The binder covers one face of a helix, close to some neighbouring loops, on an AraC family transcriptional regulator from Oscillibacter. All structures and outcomes here are computed rather than measured, so experiments might show different effects on binding.

Target sequence: MTMHMETMQEMTVVYIRCIGPYGTDNRDMMERLKRWARAKGLLESGFILGAAWDDPARTPPERCRYDVCLTTEGCFPELEEGMLTEWIPGGRYACFQGAHTPAGIQILWQTSFAALAEHGIAPAPGRPVLERYRSELLKQGLCELCIPI

Starting minibinder, 79 residues: SFSEEEVLRLLTILVELLIEAKEKGESFEEFYEKLKKKWKEEGLMDLEESDKDDMREIFEMYKRGNMSYLSTFQDFLKK

The predicted pose of the binder on its target:
Amino acid sequence: MTMHMETMQEMTVVYIRCIGPYGTDNRDMMERLKRWARAKGLLESGFILGAAWDDPARTPPERCRYDVCLTTEGCFPELEEGMLTEWIPGGRYACFQGAHTPAGIQILWQTSFAALAEHGIAPAPGRPVLERYRSELLKQGLCELCIPI
Amino acid sequence: SFSEEEVLRLLTILVELLIEAKEKGESFEEFYEKLKKKWKEEGLMDLEESDKDDMREIFEMYKRGNMSYLSTFQDFLKK
Repeated sequence: MTMHMETMQEMTVVYIRCIGPYGTDNRDMMERLKRWARAKGLLESGFILGAAWDDPARTPPERCRYDVCLTTEGCFPELEEGMLTEWIPGGRYACFQGAHTPAGIQILWQTSFAALAEHGIAPAPGRPVLERYRSELLKQGLCELCIPI
Repeated sequence: SFSEEEVLRLLTILVELLIEAKEKGESFEEFYEKLKKKWKEEGLMDLEESDKDDMREIFEMYKRGNMSYLSTFQDFLKK
């Protein structure tokens, strides 16, 4: 598993917030966001992200926040009910690639944190863990997990 | 003895079948028969009767939401 270090700029996002245990199927909200983004012609110009804001070891599962996000250029197109805007802070991330399937994503989470620990690197508090869905990688059946460091 | 590529293939099939079993409410026996068949068809592993208890432990860990099931499986592969 290859770890790639990346410094990300802060990102403005349109998002839908999902509250509950991580690993719950948020596919419906992701598809809702994608449909909206496609209808607005935005799906090719930004990134789709899943932002996990909480540490499941310290936050009860019923309060864990997972945001399905689309990055924007700071312009806020017509939003549907339940869609909000926010900033994701910039900083350094350790990025890992895996298969864009439900099983692939579960494996990616486990192996990425294990690889980070093997390098002696602790995740940084205060920034979310990001599932990143870039169109070039999606065409190859791949997605990314980016752990703040 | 397994390459990184082979481990990834073993894990992928394992996790796919665990997800399916949870979604469909499958028993361990149903899950186990599918796992044996898939791994054999892919030329990855022939599970023996002595391996069954290890696979049952992993299945039960997954059902309980114990996130250590993957590290337990990786330890199984090292034997």

Initially, the binder's helix 1 lies against target P102, A103, Q106 and I107, while its helix 4 meets Q106 and Q110. Every change is made to the binder, and each design is compared with the incumbent, the best design so far.

The first design changes T to N at position 12 in helix 1, where threonine brushes target A103 and I107. Is it better, worse or a tie?

Prediction: Far worse. No reliable binding pose emerges. The more polar amide probably suits these nonpolar neighbours poorly.

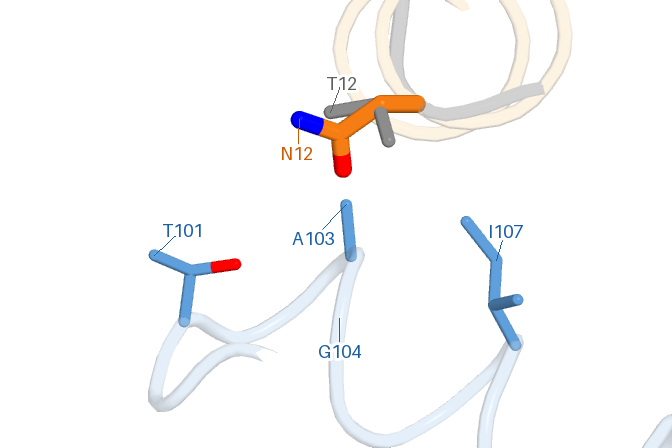
T to N at 12, overlaid on the earlier pose near target A103 and I107, with the old side chain gray, the new one orange and target residues blue. These views use one predicted model apiece and draw its polar contacts as dashes; the text counts only contacts that most of the models share.

Take L to A at position 11, I to F at 19 and M to F at 67. In helix 1, L11 grazes target I107 and I19 rests on P102 and A103; in helix 4, M67 has a backbone hydrogen bond with target Q110. How does binding respond?

Prediction: It is greatly impaired, with no convincing pose. The rings may crowd the interface, or alanine may leave a gap, but the effects cannot be separated.

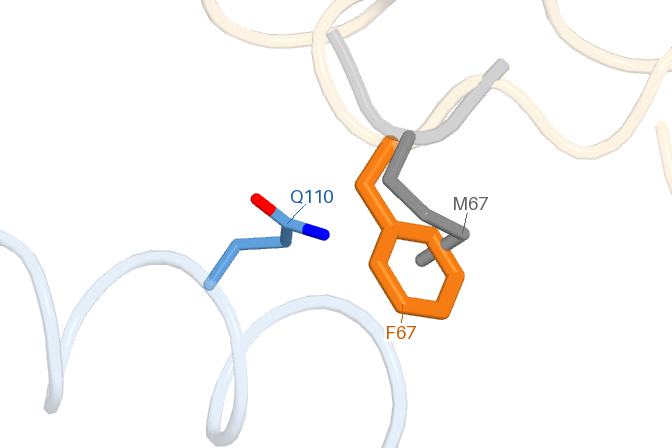
M to F at 67, overlaid on the earlier pose beside target Q110.

In helix 1, V15 sits against target A103, Q106 and I107. Is V to A at position 15 an improvement or a regression?

Prediction: Neither; it performs on par, and the incumbent stays. Alanine keeps only the A103 contact, suggesting that valine's extra bulk is dispensable.

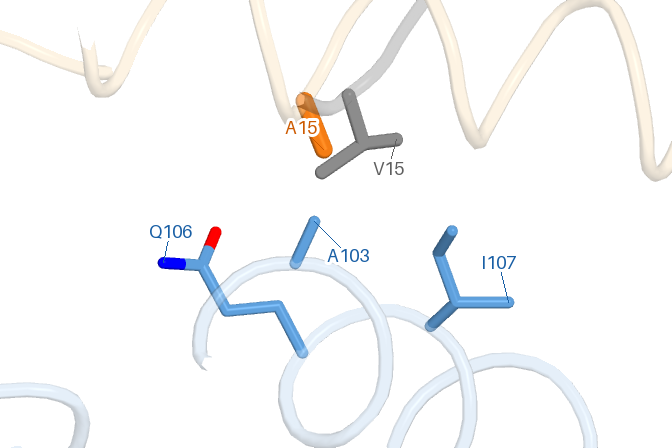
V to A at 15, with target A103, Q106 and I107.

Y62, in helix 3, only skims target Q106. Would binding suffer from Y to T at position 62?

Prediction: Yes, severely. The pose becomes uncertain. So slight a contact does not explain this, though β-branched threonine may unsettle the helix.

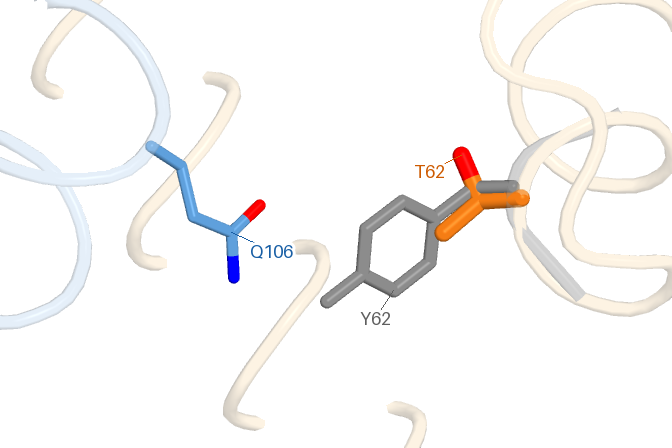
Y to T at 62, overlaid on the earlier pose near target Q106.

Consider I to E at position 19, where isoleucine lies on target P102 and A103. Better, worse or a tie?

Prediction: Far worse, without a dependable pose. Proline and alanine offer a carboxylate no compensation for shedding water, which is the likely cost.

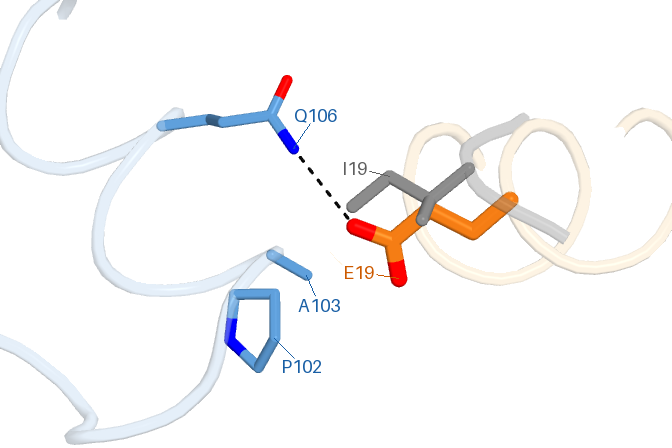
I to E at 19, with target P102, A103 and Q106.

What happens to binding with I to V at position 19, facing the same target P102 and A103?

Prediction: It is greatly impaired, and the binder cannot be placed with confidence. Valine is only one carbon smaller, so this spot appears to need isoleucine's reach as well as its nonpolar character.

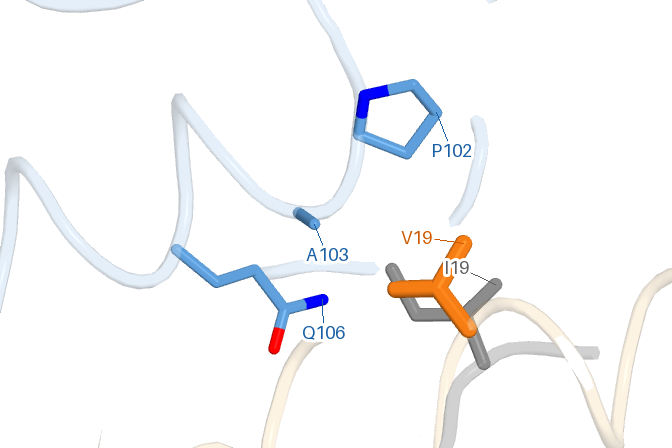
I to V at 19, with target P102, A103 and Q106.

Is Y to R at position 62, replacing the tyrosine that skims target Q106, a gain or a setback?

Prediction: A large setback, with no reliable pose. Arginine favors helices, so helix preference cannot explain both substitutions here. Tyrosine may support local packing that neither reproduces.

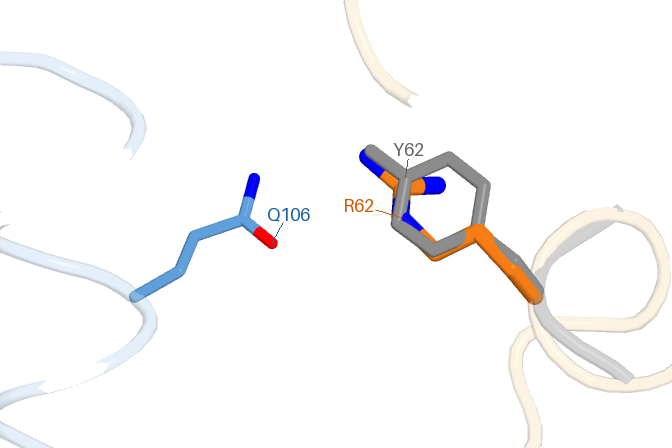
Y to R at 62, overlaid on the earlier pose near target Q106.

Binder L11 just reaches target I107. Would L to M at position 11 hurt binding?

Prediction: No, binding improves, and this becomes the incumbent. M11 packs against I107, and binder L70 now does too. The longer, flexible side chain probably fits around that hydrophobic residue more closely.

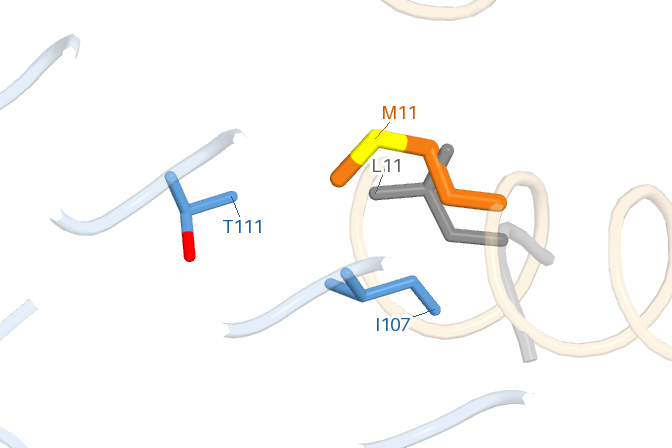
L to M at 11, with target I107 and T111.

L8, in helix 1, also grazes target I107. Does L to A at position 8 come out better, worse or tied?

Prediction: Far worse, with no trustworthy pose. The faint contact hardly accounts for it; leucine may help hold the binder's own helices together.

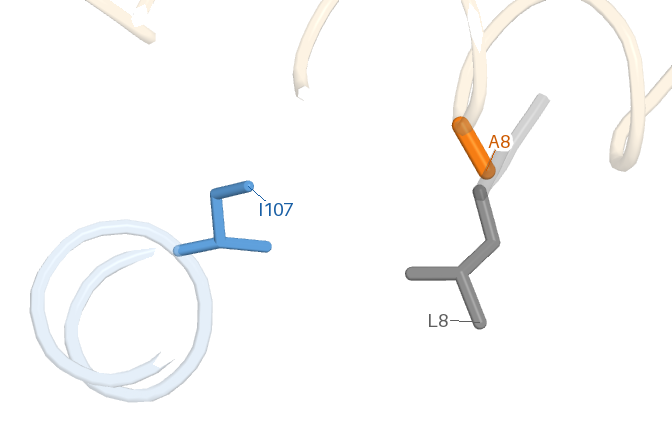
L to A at 8, with target I107.

Combine V to A at position 15, Y to Q at 62 and M to I at 67. Beforehand, V15 rests on target A103, Q106 and I107, Y62 skims Q106, and M67 only brushes Q110. How does binding fare?

Prediction: It improves, and all these changes enter the incumbent. A15 contacts target A103 and I107, Q62 still skims Q106, and I67 packs against W109. Binder T12 gains contact with I107, and binder I19 and L70 with Q106. A smaller residue at 15 may let the helices settle closer while I67 finds an aromatic partner, but no single change can claim the credit.

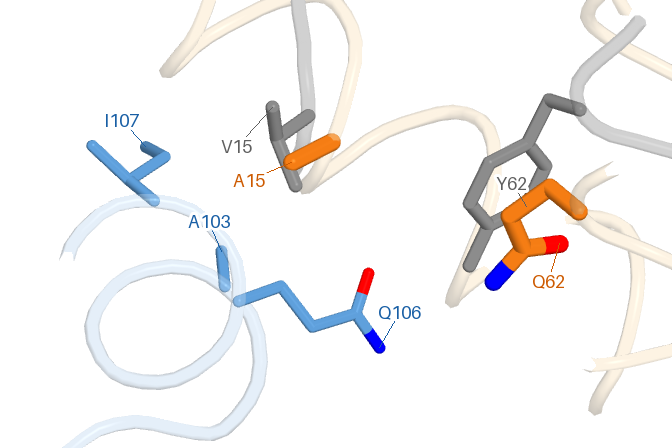
V to A at 15 and Y to Q at 62, with target A103, Q106 and I107.

R64, in helix 3, lightly touches P21 in a target loop. Is R to Y at position 64 an improvement or a regression?

Prediction: A large regression. Tyrosine brushes target P21 and P61, which does not explain the drop. Arginine's charge or shape may matter within the binder.

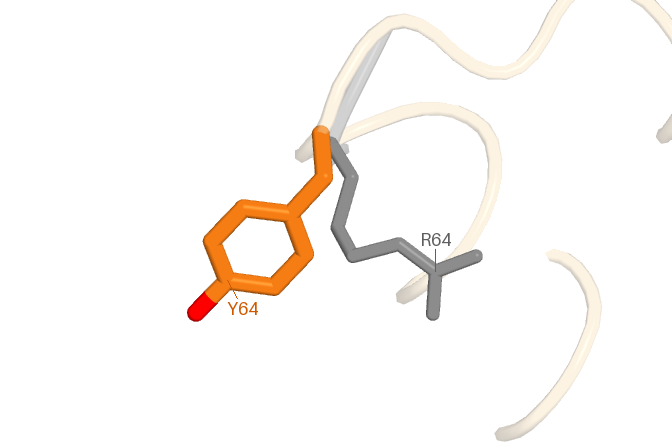
R to Y at 64, with no target residue close enough to draw.

E16, in helix 1, grazes target A103. Would binding suffer from E to A at position 16?

Prediction: Yes, greatly. Alanine grazes A103 just as glutamate does, so the contacts leave the loss unexplained.

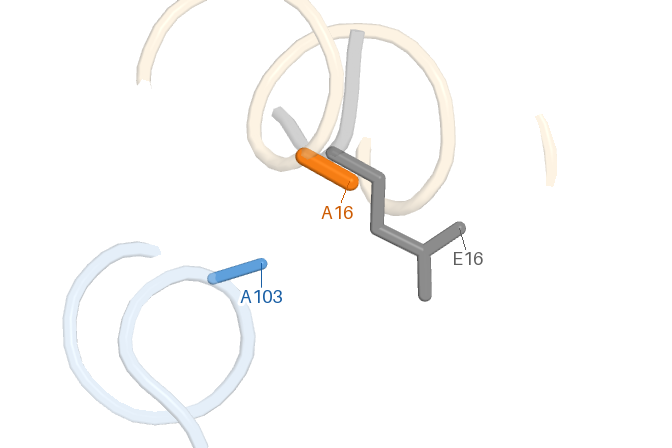
E to A at 16, with target A103.

Take A to E at position 15, G to S at 65 and L to I at 70. A15 lies on target A103 and I107, the loop residue G65 brushes target P21, and L70 in helix 4 covers target Q106, I107 and Q110. Better, worse or a tie?

Prediction: Far worse, with no settled pose. Burying a charge at 15 is a plausible cause, though a stiffer loop or altered branching at 70 could contribute.

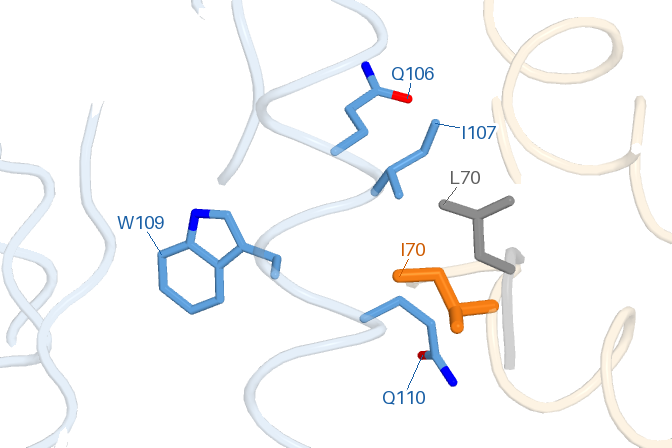
L to I at 70, overlaid on the earlier pose with target Q106, I107, W109 and Q110.

Binder T12 now packs against target I107. What does T to E at position 12 do to binding?

Prediction: It impairs it greatly, leaving the pose uncertain. Like asparagine, glutamate probably puts too large and polar a group against the isoleucine.

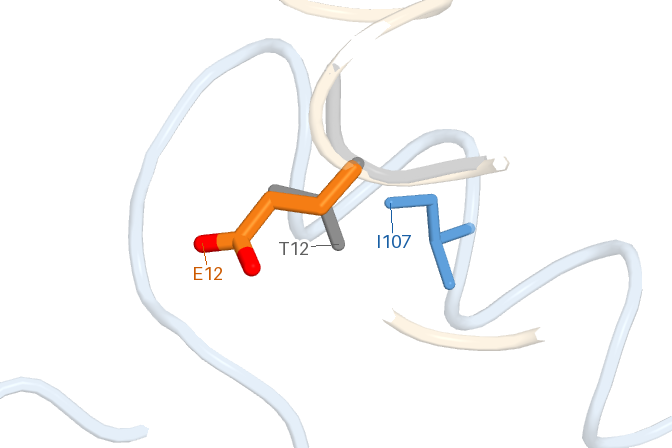
T to E at 12, overlaid on the earlier pose beside target I107.

E23, in helix 1, makes glancing contact with target R27. Is E to P at position 23 a step forward or back?

Prediction: A step back. Proline has no lasting target contact, and binder T12 loses its packing on I107. Proline may distort the helix, besides removing a charge complementary to R27.

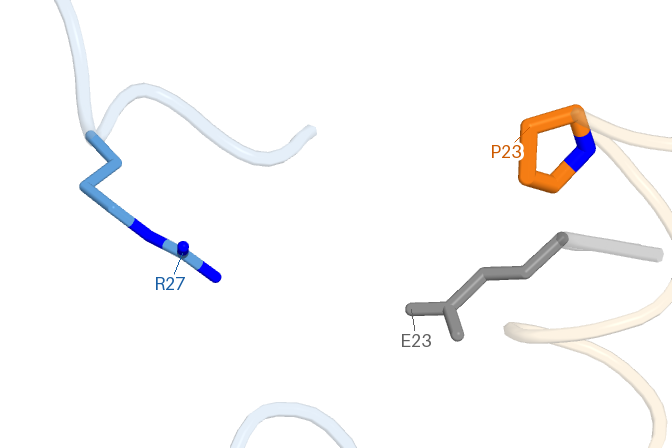
E to P at 23, with target R27.

Would T to V at position 12, where threonine meets target I107, weaken binding?

Prediction: Yes, though less than asparagine or glutamate. Valine still packs on I107, so the contacts give no reason. Threonine's compact shape and its hydroxyl may both count.

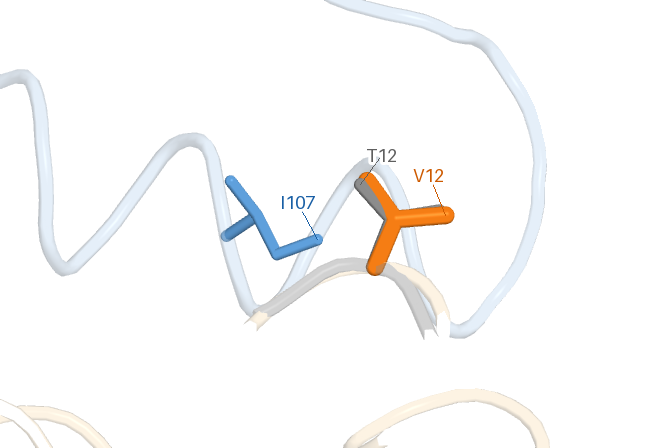
T to V at 12, with target I107.

S68, in helix 4, has no consistent contact with the target. Is S to T at position 68 better, worse or a tie?

Prediction: Far better, making this the incumbent. T68 packs against target loop residues P56 and A57, and binder I67 gains target Y22 and Q106. The added methyl group probably gives helix 4 a foothold on the small nonpolar loop surface.

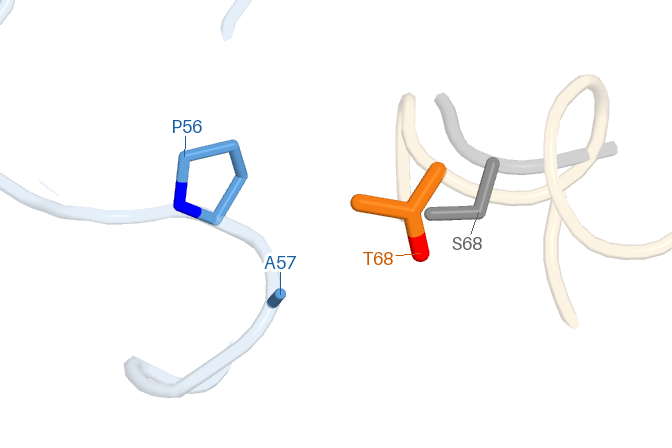
S to T at 68, with target P56 and A57.

Combine R to K at position 64, T to N at 68 and Y to F at 69. R64 brushes target P21 and P61, T68 rests on P56 and A57, and Y69 in helix 4 hydrogen-bonds to Q106. How does binding respond?

Prediction: It is greatly impaired, with no credible pose. Losing threonine's methyl group, tyrosine's hydroxyl or arginine's guanidinium group could each contribute.

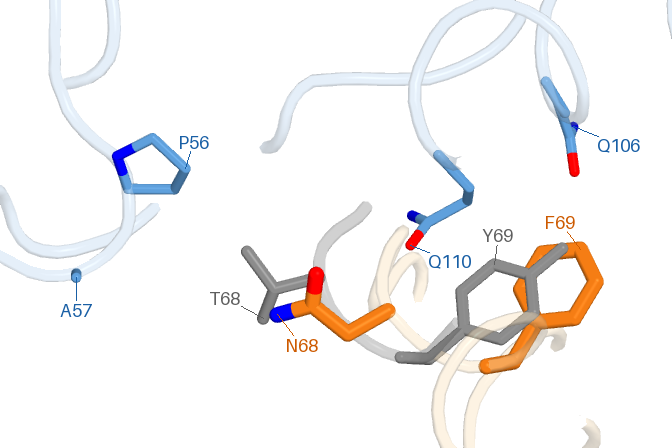
T to N at 68 and Y to F at 69, with target P56, A57, Q106 and Q110.

Consider L to V at position 8, Q to T at 62 and L to F at 70. L8 grazes target I107, Q62 skims Q106, and L70 covers Q106, I107 and Q110. Improvement or regression?

Prediction: A large regression, without a reliable pose. Shortening L8 and placing threonine at 62 each fare poorly in earlier designs, so the ring at 70 cannot be singled out.

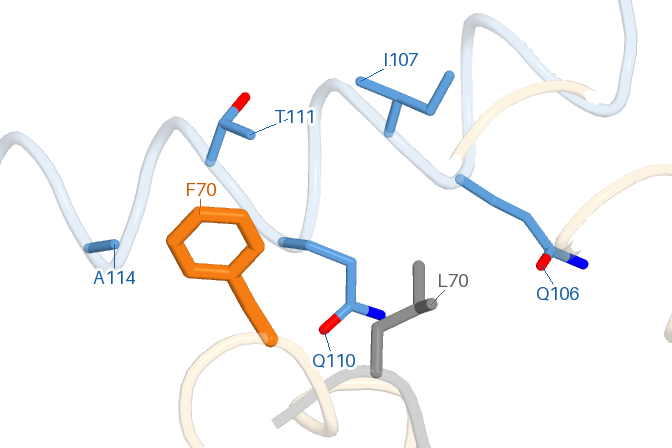
L to F at 70, with target Q106, I107, Q110, T111 and A114.

The best design overall carries M11, A15, Q62, I67 and T68. It has a confidently modelled interface and is predicted to bind far better than the start.

Its sequence: SFSEEEVLRLMTILAELLIEAKEKGESFEEFYEKLKKKWKEEGLMDLEESDKDDMREIFEMQKRGNITYLSTFQDFLKK

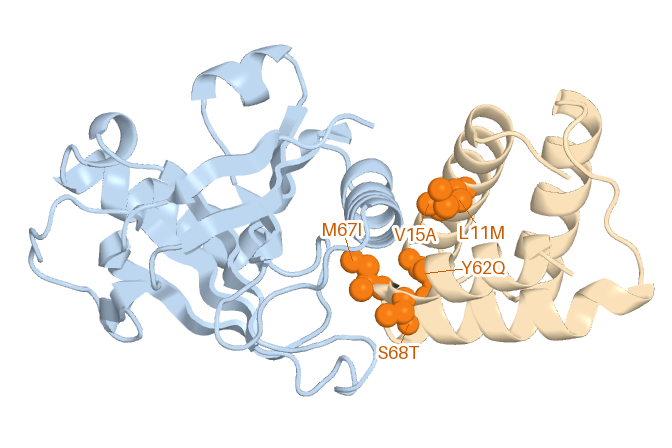
The whole final complex, with the target pale blue, the binder pale orange and side chains that differ from the start as orange spheres.

The predictions favor closely fitted, mostly nonpolar side chains over target P102, A103 and I107. In binder helix 1, that means methionine at 11, threonine at 12, a small nonpolar residue at 15 and isoleucine at 19.

In helix 4, they favor threonine at 68 against target P56 and A57, beside an isoleucine at 67 that reaches Y22, P56, Q106 and W109. Binder L70 covers target Q106, I107 and Q110, although it is never changed alone. The target's glutamines also provide hydrogen bonds: Q106 with binder Y69, and Q110 with binder Q74 and, through a backbone bond, S71. Binder E4 remains near the like-charged target E118, with untested consequences.

The predictions disfavor glutamate or asparagine at 12, glutamate or valine at 19, proline at 23, and threonine or arginine at 62. They also favor keeping binder L8, E16 and R64, whose light contact with the target is a poor guide to the modelled cost of replacing them.